# Variants of a nanobody against TonB

The nanobody covered a surface of β-strands and adjoining loops on the energy transducer TonB from Desulfovibrionaceae. This surface offered hydrophobic side chains, exposed backbone groups and several arginines.

Target sequence: MPPSAHVGQGPAAPVPGRVGAFLAYEMDQVDQRPSIVRRSSVEYPSRARRRAIEGRVVVQLVVDTEGRARECRIRSAEPGGWFEEAALAAAEKMRFMPGRIKGKAVNTVVLVPFSFSLR

Starting nanobody sequence: EVQLVESGGGLVQPGRSLTLSCAASGFTVSSSLMGWYRQAPGKQRELVAAIINDSTLYADSVKGRFTISRDNAKNSIYLQMNSLRPEDTALYYCAKLEPSLNVLSPDDDNDYWGQGTQVTVSS

Backbone model:
Amino acid sequence: MPPSAHVGQGPAAPVPGRVGAFLAYEMDQVDQRPSIVRRSSVEYPSRARRRAIEGRVVVQLVVDTEGRARECRIRSAEPGGWFEEAALAAAEKMRFMPGRIKGKAVNTVVLVPFSFSLR
Amino acid sequence: EVQLVESGGGLVQPGRSLTLSCAASGFTVSSSLMGWYRQAPGKQRELVAAIINDSTLYADSVKGRFTISRDNAKNSIYLQMNSLRPEDTALYYCAKLEPSLNVLSPDDDNDYWGQGTQVTVSS
């Protein structure tokens, strides 16, 4: 074993993962996390409103280096079958300040929660 | 109390320049997510430019013509608008934006907005 195994090894550089067509970093790998700069209108589905159904959806997406939402997919929905389409439509229209590593914009995976409440 | 006061709007001819200013109080702009937005009559409010730390973002329609900047000593942000066009006519708002990706609701809004300054570009 080299005598410098503990001395010569610094933290490994972050390595992005593949998400669909993108190489993207996780939120804990970036120096500056993405921030919302354009919120989106979320349309309450009429059949959920008529039945007084409320819920939450978490959308996973990649914030690209231009701040656009890419590869939007449902991570979770409670209840399922009511709000997913509305949440995806809203997420795809959002704009973000991109994530950064050492001052350079990078693709970043984010989780965006949506809450559907009738109050 | 957070306050944002825009100034520098006016009537200008196409091709000319204007500088908008936003003086902030009640918080420090140096580490805040700040933005310029505009709203033309009958249209939705749209992002023009945003700044946090050393990062900036521009709407496609203004890239290369507009520049957002910050002066921490004056606790202010600016929008330099060059090569103005009639379609830039709008009420321009300064905003302090909530950077968090917490829960989003249809009516949730933790942003702070100024009253706006009018920019009119016409011959």

All structures and binding effects described here were computed, not measured. Residues were numbered sequentially along each chain, not by an antibody scheme. Every change was made in the nanobody, on the best design so far, and judged against that design.

## Trial 1: S55Q and S100W

In the predictions, S55Q with S100W appeared to compromise binding severely. In CDR2, S55 had hydrogen-bonded to target Q32 and R100, while S100 in CDR3 had only grazed target I36. The variant could not be placed reliably, so crowding by either larger side chain remained a conjecture.

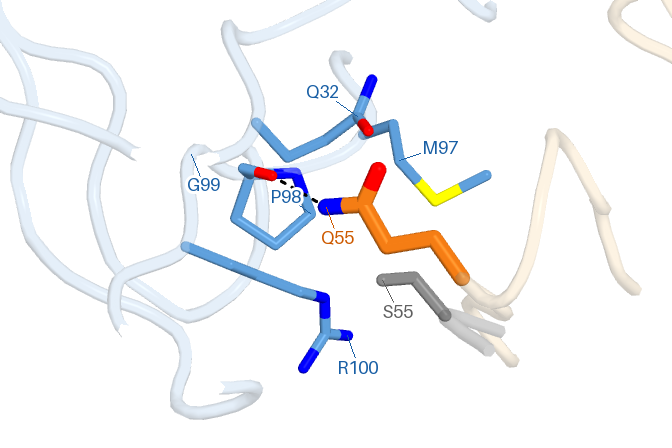
S55Q is shown near target Q32, M97 and R100, with the old side chain gray, the new one orange and target residues blue. Dashes in these pictures mark polar contacts in a single prediction; some don't hold up in repeat predictions, and the text doesn't count them.

## Trial 2: N53D and L104Y

The N53D/L104Y variant was modelled as a weaker binder. N53 had hydrogen-bonded to target Q32. L104 had rested against target I36, M94, V112 and F114, pairing its backbone with P113 and S115. Tyrosine may have fitted that hydrophobic patch poorly, but the pose was uncertain and neither change was tested alone.

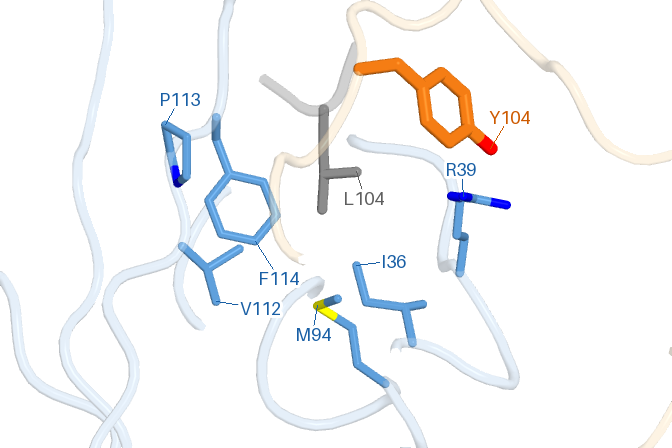
L104Y is shown with target I36, M94, V112 and F114.

## Trial 3: L57P

Relative to the best design so far, L57P sharply lowered predicted affinity. L57 in CDR2 had packed against target M97. No dependable pose emerged, but proline, which lacks an amide hydrogen and restricts the backbone, plausibly distorted this segment while removing a hydrophobic contact.

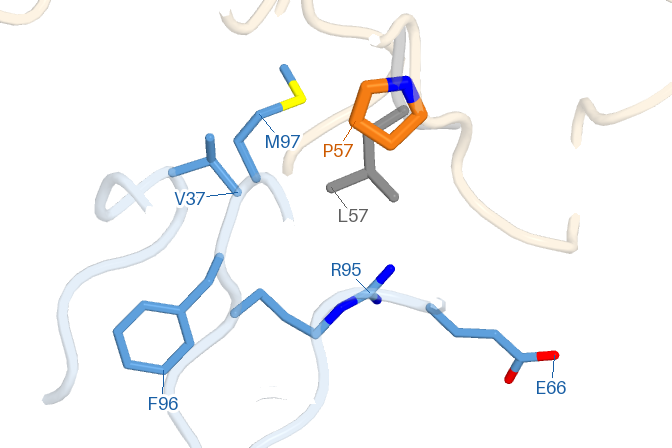
L57P is overlaid on the earlier pose, beside target R95 and M97.

## Trial 4: I51L and N110L

By calculation, I51L with N110L appeared to impair binding greatly. I51 in CDR2 had scarcely reached target M97, and N110 in CDR3 had lacked a steady partner. The variant had no reliable placement, and these sparse contacts did not explain the loss.

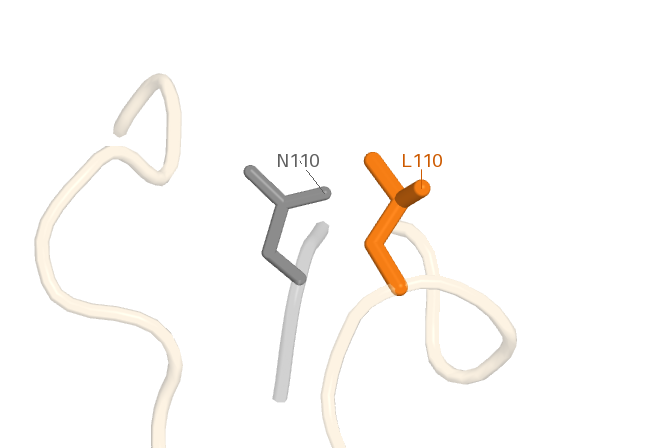
N110L is overlaid on the earlier pose, with no target residue near enough to draw.

## Trial 5: P99L

The P99L variant behaved as a much better binder in the model and became the best design so far. P99 in CDR3 had brushed target P34, S35 and I36, whereas leucine brushed only S35. Elsewhere, the T56 backbone gained a hydrogen bond to target R100, and S105 packed against target V42 and bonded to its backbone. L101 lost its packing with target F96 and V110. Since leucine itself touched so little, replacing the rigid proline probably let the loop settle differently.

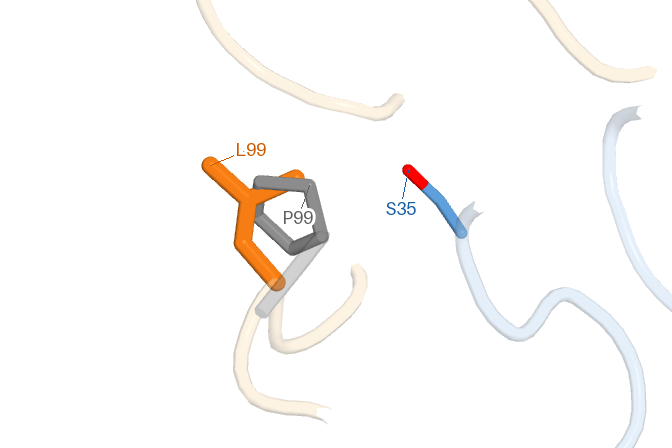
P99L is shown beside target S35.

## Trial 6: A50E and N53D

Against the new baseline, A50E with N53D greatly reduced computed affinity. A50 had lightly touched target V37 and M97, and N53 had bonded to target Q32. The pose became uncertain. A carboxylate beside hydrophobic residues could be costly to desolvate, although N53D, present in trial 2 as well, may also have contributed.

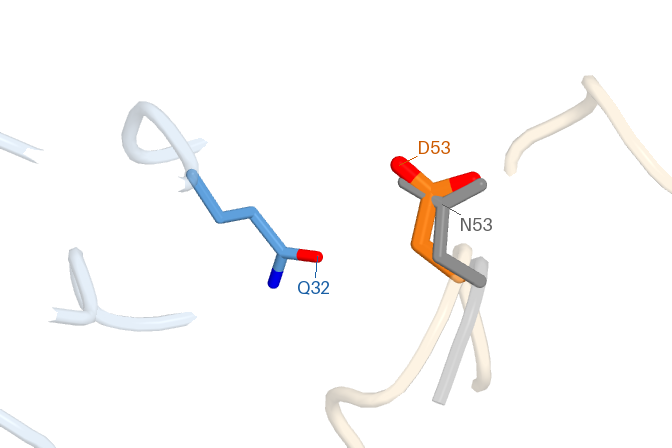
N53D is overlaid on the earlier pose, near target Q32.

## Trial 7: L104I and D107G

In the predictions, L104I with D107G appeared to boost binding, and both were carried forward. Since P99L, residue 104 had been out of its original hydrophobic patch, and both leucine and isoleucine merely grazed target S115. Residue 107 had no stable contact in either form, and S55 lost its bond to target Q32. The contacts left the gain unexplained.

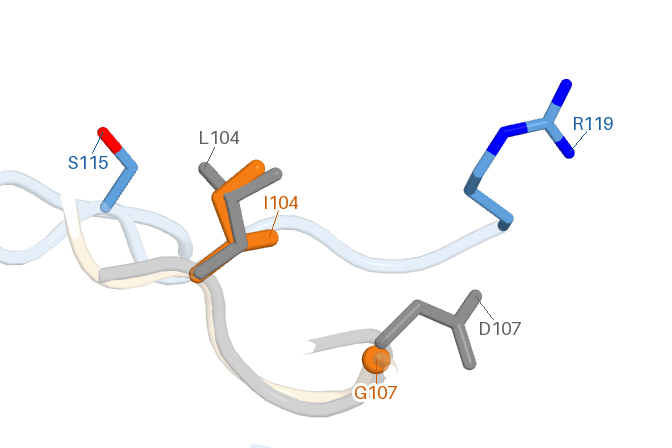
L104I and D107G are shown with target S115 and R119.

## Trial 8: S105Q and P106W

The S105Q/P106W variant was modelled as a far poorer binder. S105 had packed against target V42 and F116, bonded to the V42 backbone, and paired its own backbone with target S115 and S117. Glutamine kept the packing, reached target Y44 and bonded to the S117 backbone, but lost the pairing and the V42 bond. Residue 106 exchanged target Y44 for R119. The added bulk may have pried the loop from the target strand.

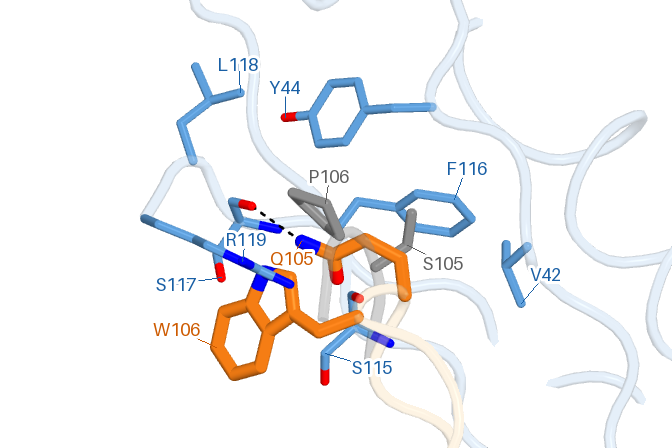
S105Q and P106W are shown with target V42, Y44, F116, S117 and R119.

## Trial 9: S105G

Compared with the best design so far, S105G lowered predicted affinity. Glycine retained only the backbone pairing with target S115. Gains elsewhere, including a salt bridge from D111 to target R39, did not compensate. Serine therefore seemed to supply useful packing and hydrogen bonding in little space.

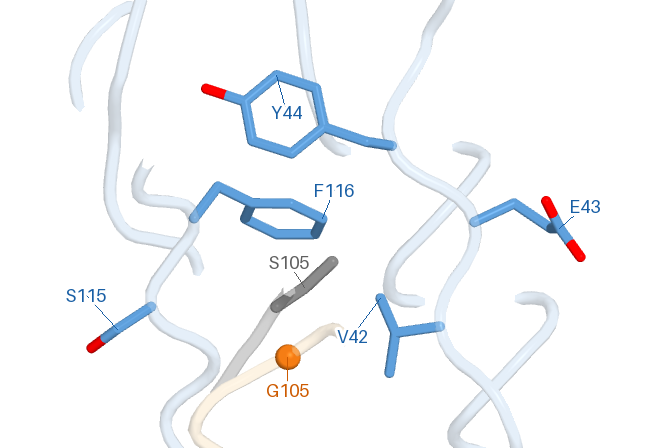
S105G is shown with target V42, S115 and F116.

## Trial 10: L99S and N102R

By calculation, L99S with N102R appeared to weaken binding greatly. Both positions stayed peripheral, 99 near target S35 and 102 near target P113. However, hydrogen bonds were lost from N53 to target Q32, from the S100 backbone to target R39, and between the backbones of V103 and target P113. Despite some new contacts, this suggested an indirect disturbance of the loops.

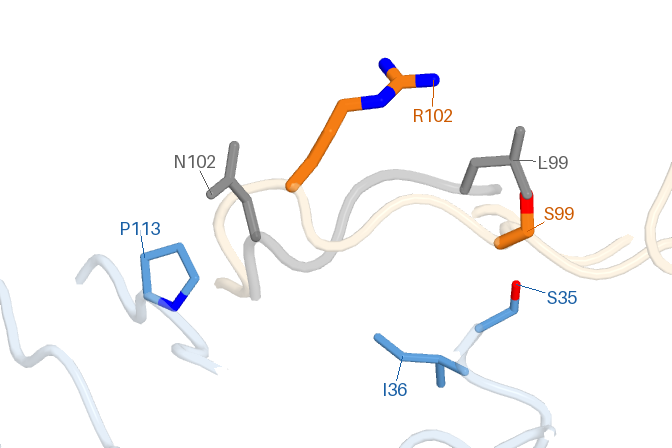
L99S and N102R are shown with target S35, I36 and P113.

## Trial 11: N53Q and E98Y

The N53Q/E98Y variant behaved as a much weaker binder in the model. N53 had bonded to target Q32, and E98 in CDR3 had just reached target R39. Lengthening the amide or removing an acid near arginine could each have hurt, but no trustworthy pose was available to distinguish them.

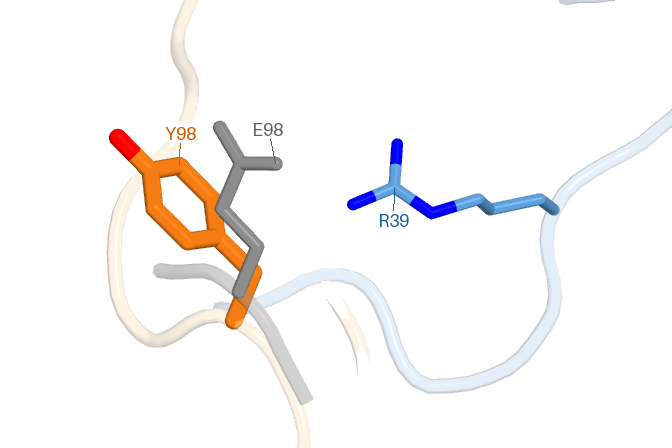
E98Y is shown beside target R39.

## Trial 12: L57N and E98D

Relative to the best design so far, L57N with E98D sharply reduced expected affinity. L57 had lain against target R95 and M97, with E98 at the edge of target R39. The variant's placement was uncertain. As with L57P, lost hydrophobic packing was a plausible cause, though the shorter acid could also have mattered.

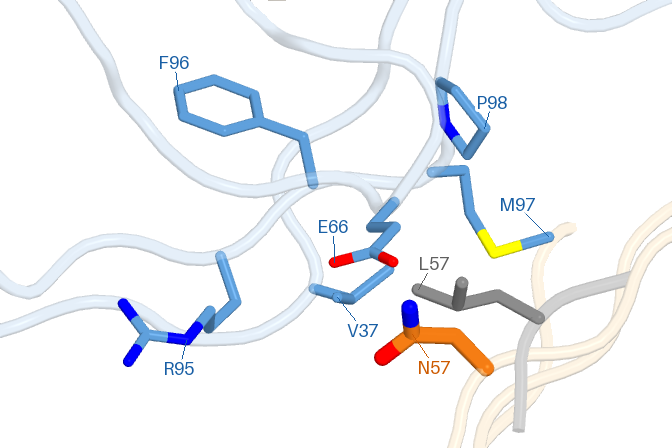
L57N is shown with target R95 and M97.

## Trial 13: S55G and P106S

In the predictions, S55G with P106S appeared to strengthen binding, and both were kept. Glycine gave up packing with target M97 and R100 and a hydrogen bond to R100, while residue 106 left target Y44. Meanwhile, E98 formed a salt bridge with target R39, and L101 regained target F96. S105 gained a bond to the target S115 backbone but lost its V42 contacts and S117 pairing. Greater backbone freedom may have allowed a better overall fit.

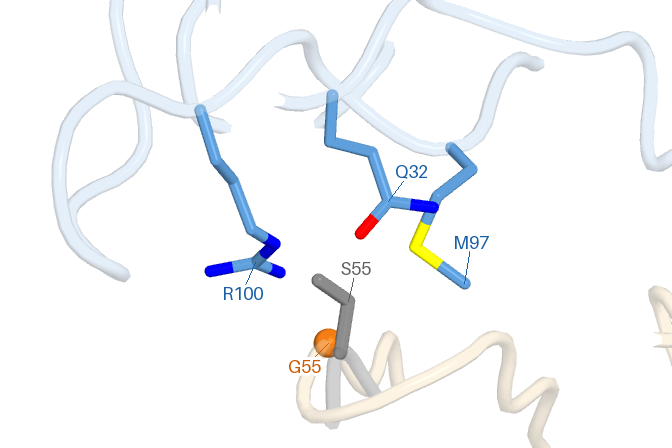
S55G is shown with target Q32, M97 and R100.

## Trial 14: I104D and D108E

The I104D/D108E variant was modelled as an improved binder and became the best design so far. Like isoleucine, D104 only skimmed target S115, now also brushing S117. Residue 108 lost its salt bridge to target R119, while S105 recovered its packing against target V42. Aspartate may have suited a position with little hydrophobic contact left, but neither change was isolated.

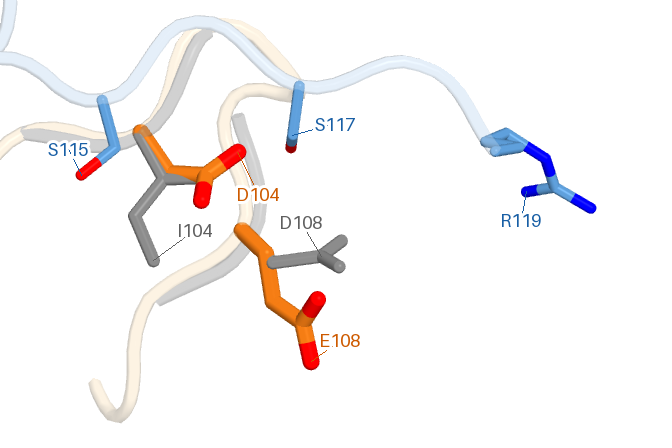
I104D and D108E are shown with target S115, S117 and R119.

## Trial 15: Y58F

Y58F kept predicted affinity at about the baseline and was not adopted. Either ring at this CDR2 position made only glancing contact with target R95, suggesting that the hydroxyl contributed little.

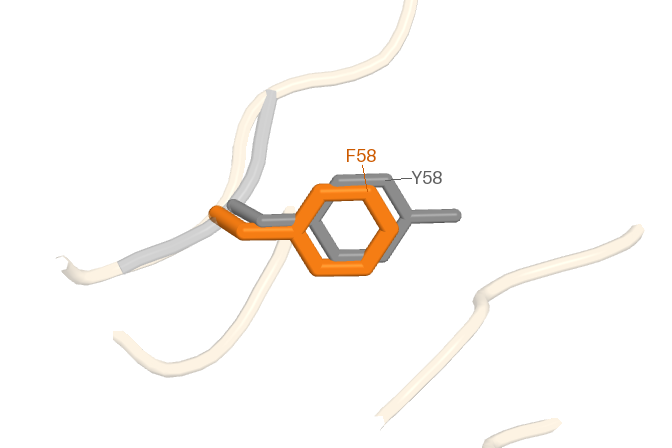
Y58F is shown, with no target residue near enough to draw.

## The best design and what the target favored

The trial 14 variant ranked best overall, with predicted binding far better than that of the start. It carried S55G, P99L, L104D, P106S, D107G and D108E.

Final sequence: EVQLVESGGGLVQPGRSLTLSCAASGFTVSSSLMGWYRQAPGKQRELVAAIINDGTLYADSVKGRFTISRDNAKNSIYLQMNSLRPEDTALYYCAKLELSLNVDSSGEDNDYWGQGTQVTVSS

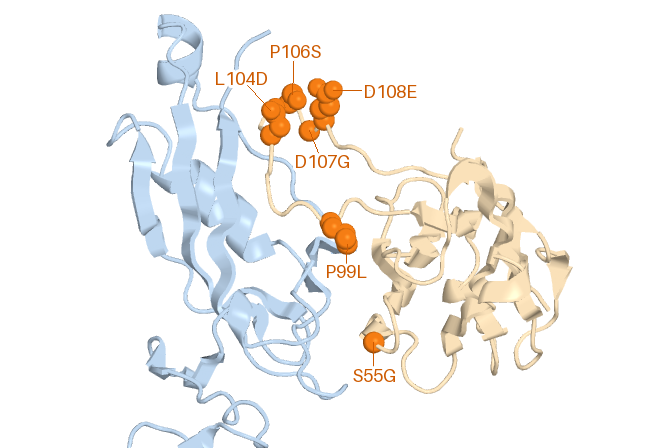
The final complex is shown with the target pale blue, the nanobody pale orange and side chains differing from the start as orange spheres.

The predictions favored hydrophobic cover for the target's strands. Nanobody L33, Y37, L47 and L97 surrounded target V37, while I52 and L57 covered target M97. L101 lay against target I36 and F96, and V103 against target M94 and F114. The backbones of V103 and S105 paired with the strand bearing target P113 and S115, and a small polar serine was preferred at 105.

Polar partners completed the modelled interface. N53 offered a short amide to target Q32, and the T56 backbone bonded to target R100. Acids met the arginines, with D60 at target R68 and E98, D109 and D111 at target R39.

The predictions also favored leucine over proline at nanobody position 99 and, as a pair, glycine at 55 with serine at 106. They argued against proline at 57 and glycine at 105. Less certainly, because the changes came in pairs, they disfavored replacing N53 or E98, placing a charge at 50 or a polar residue at 57, and adding bulk at 55, 100, 105 or 106.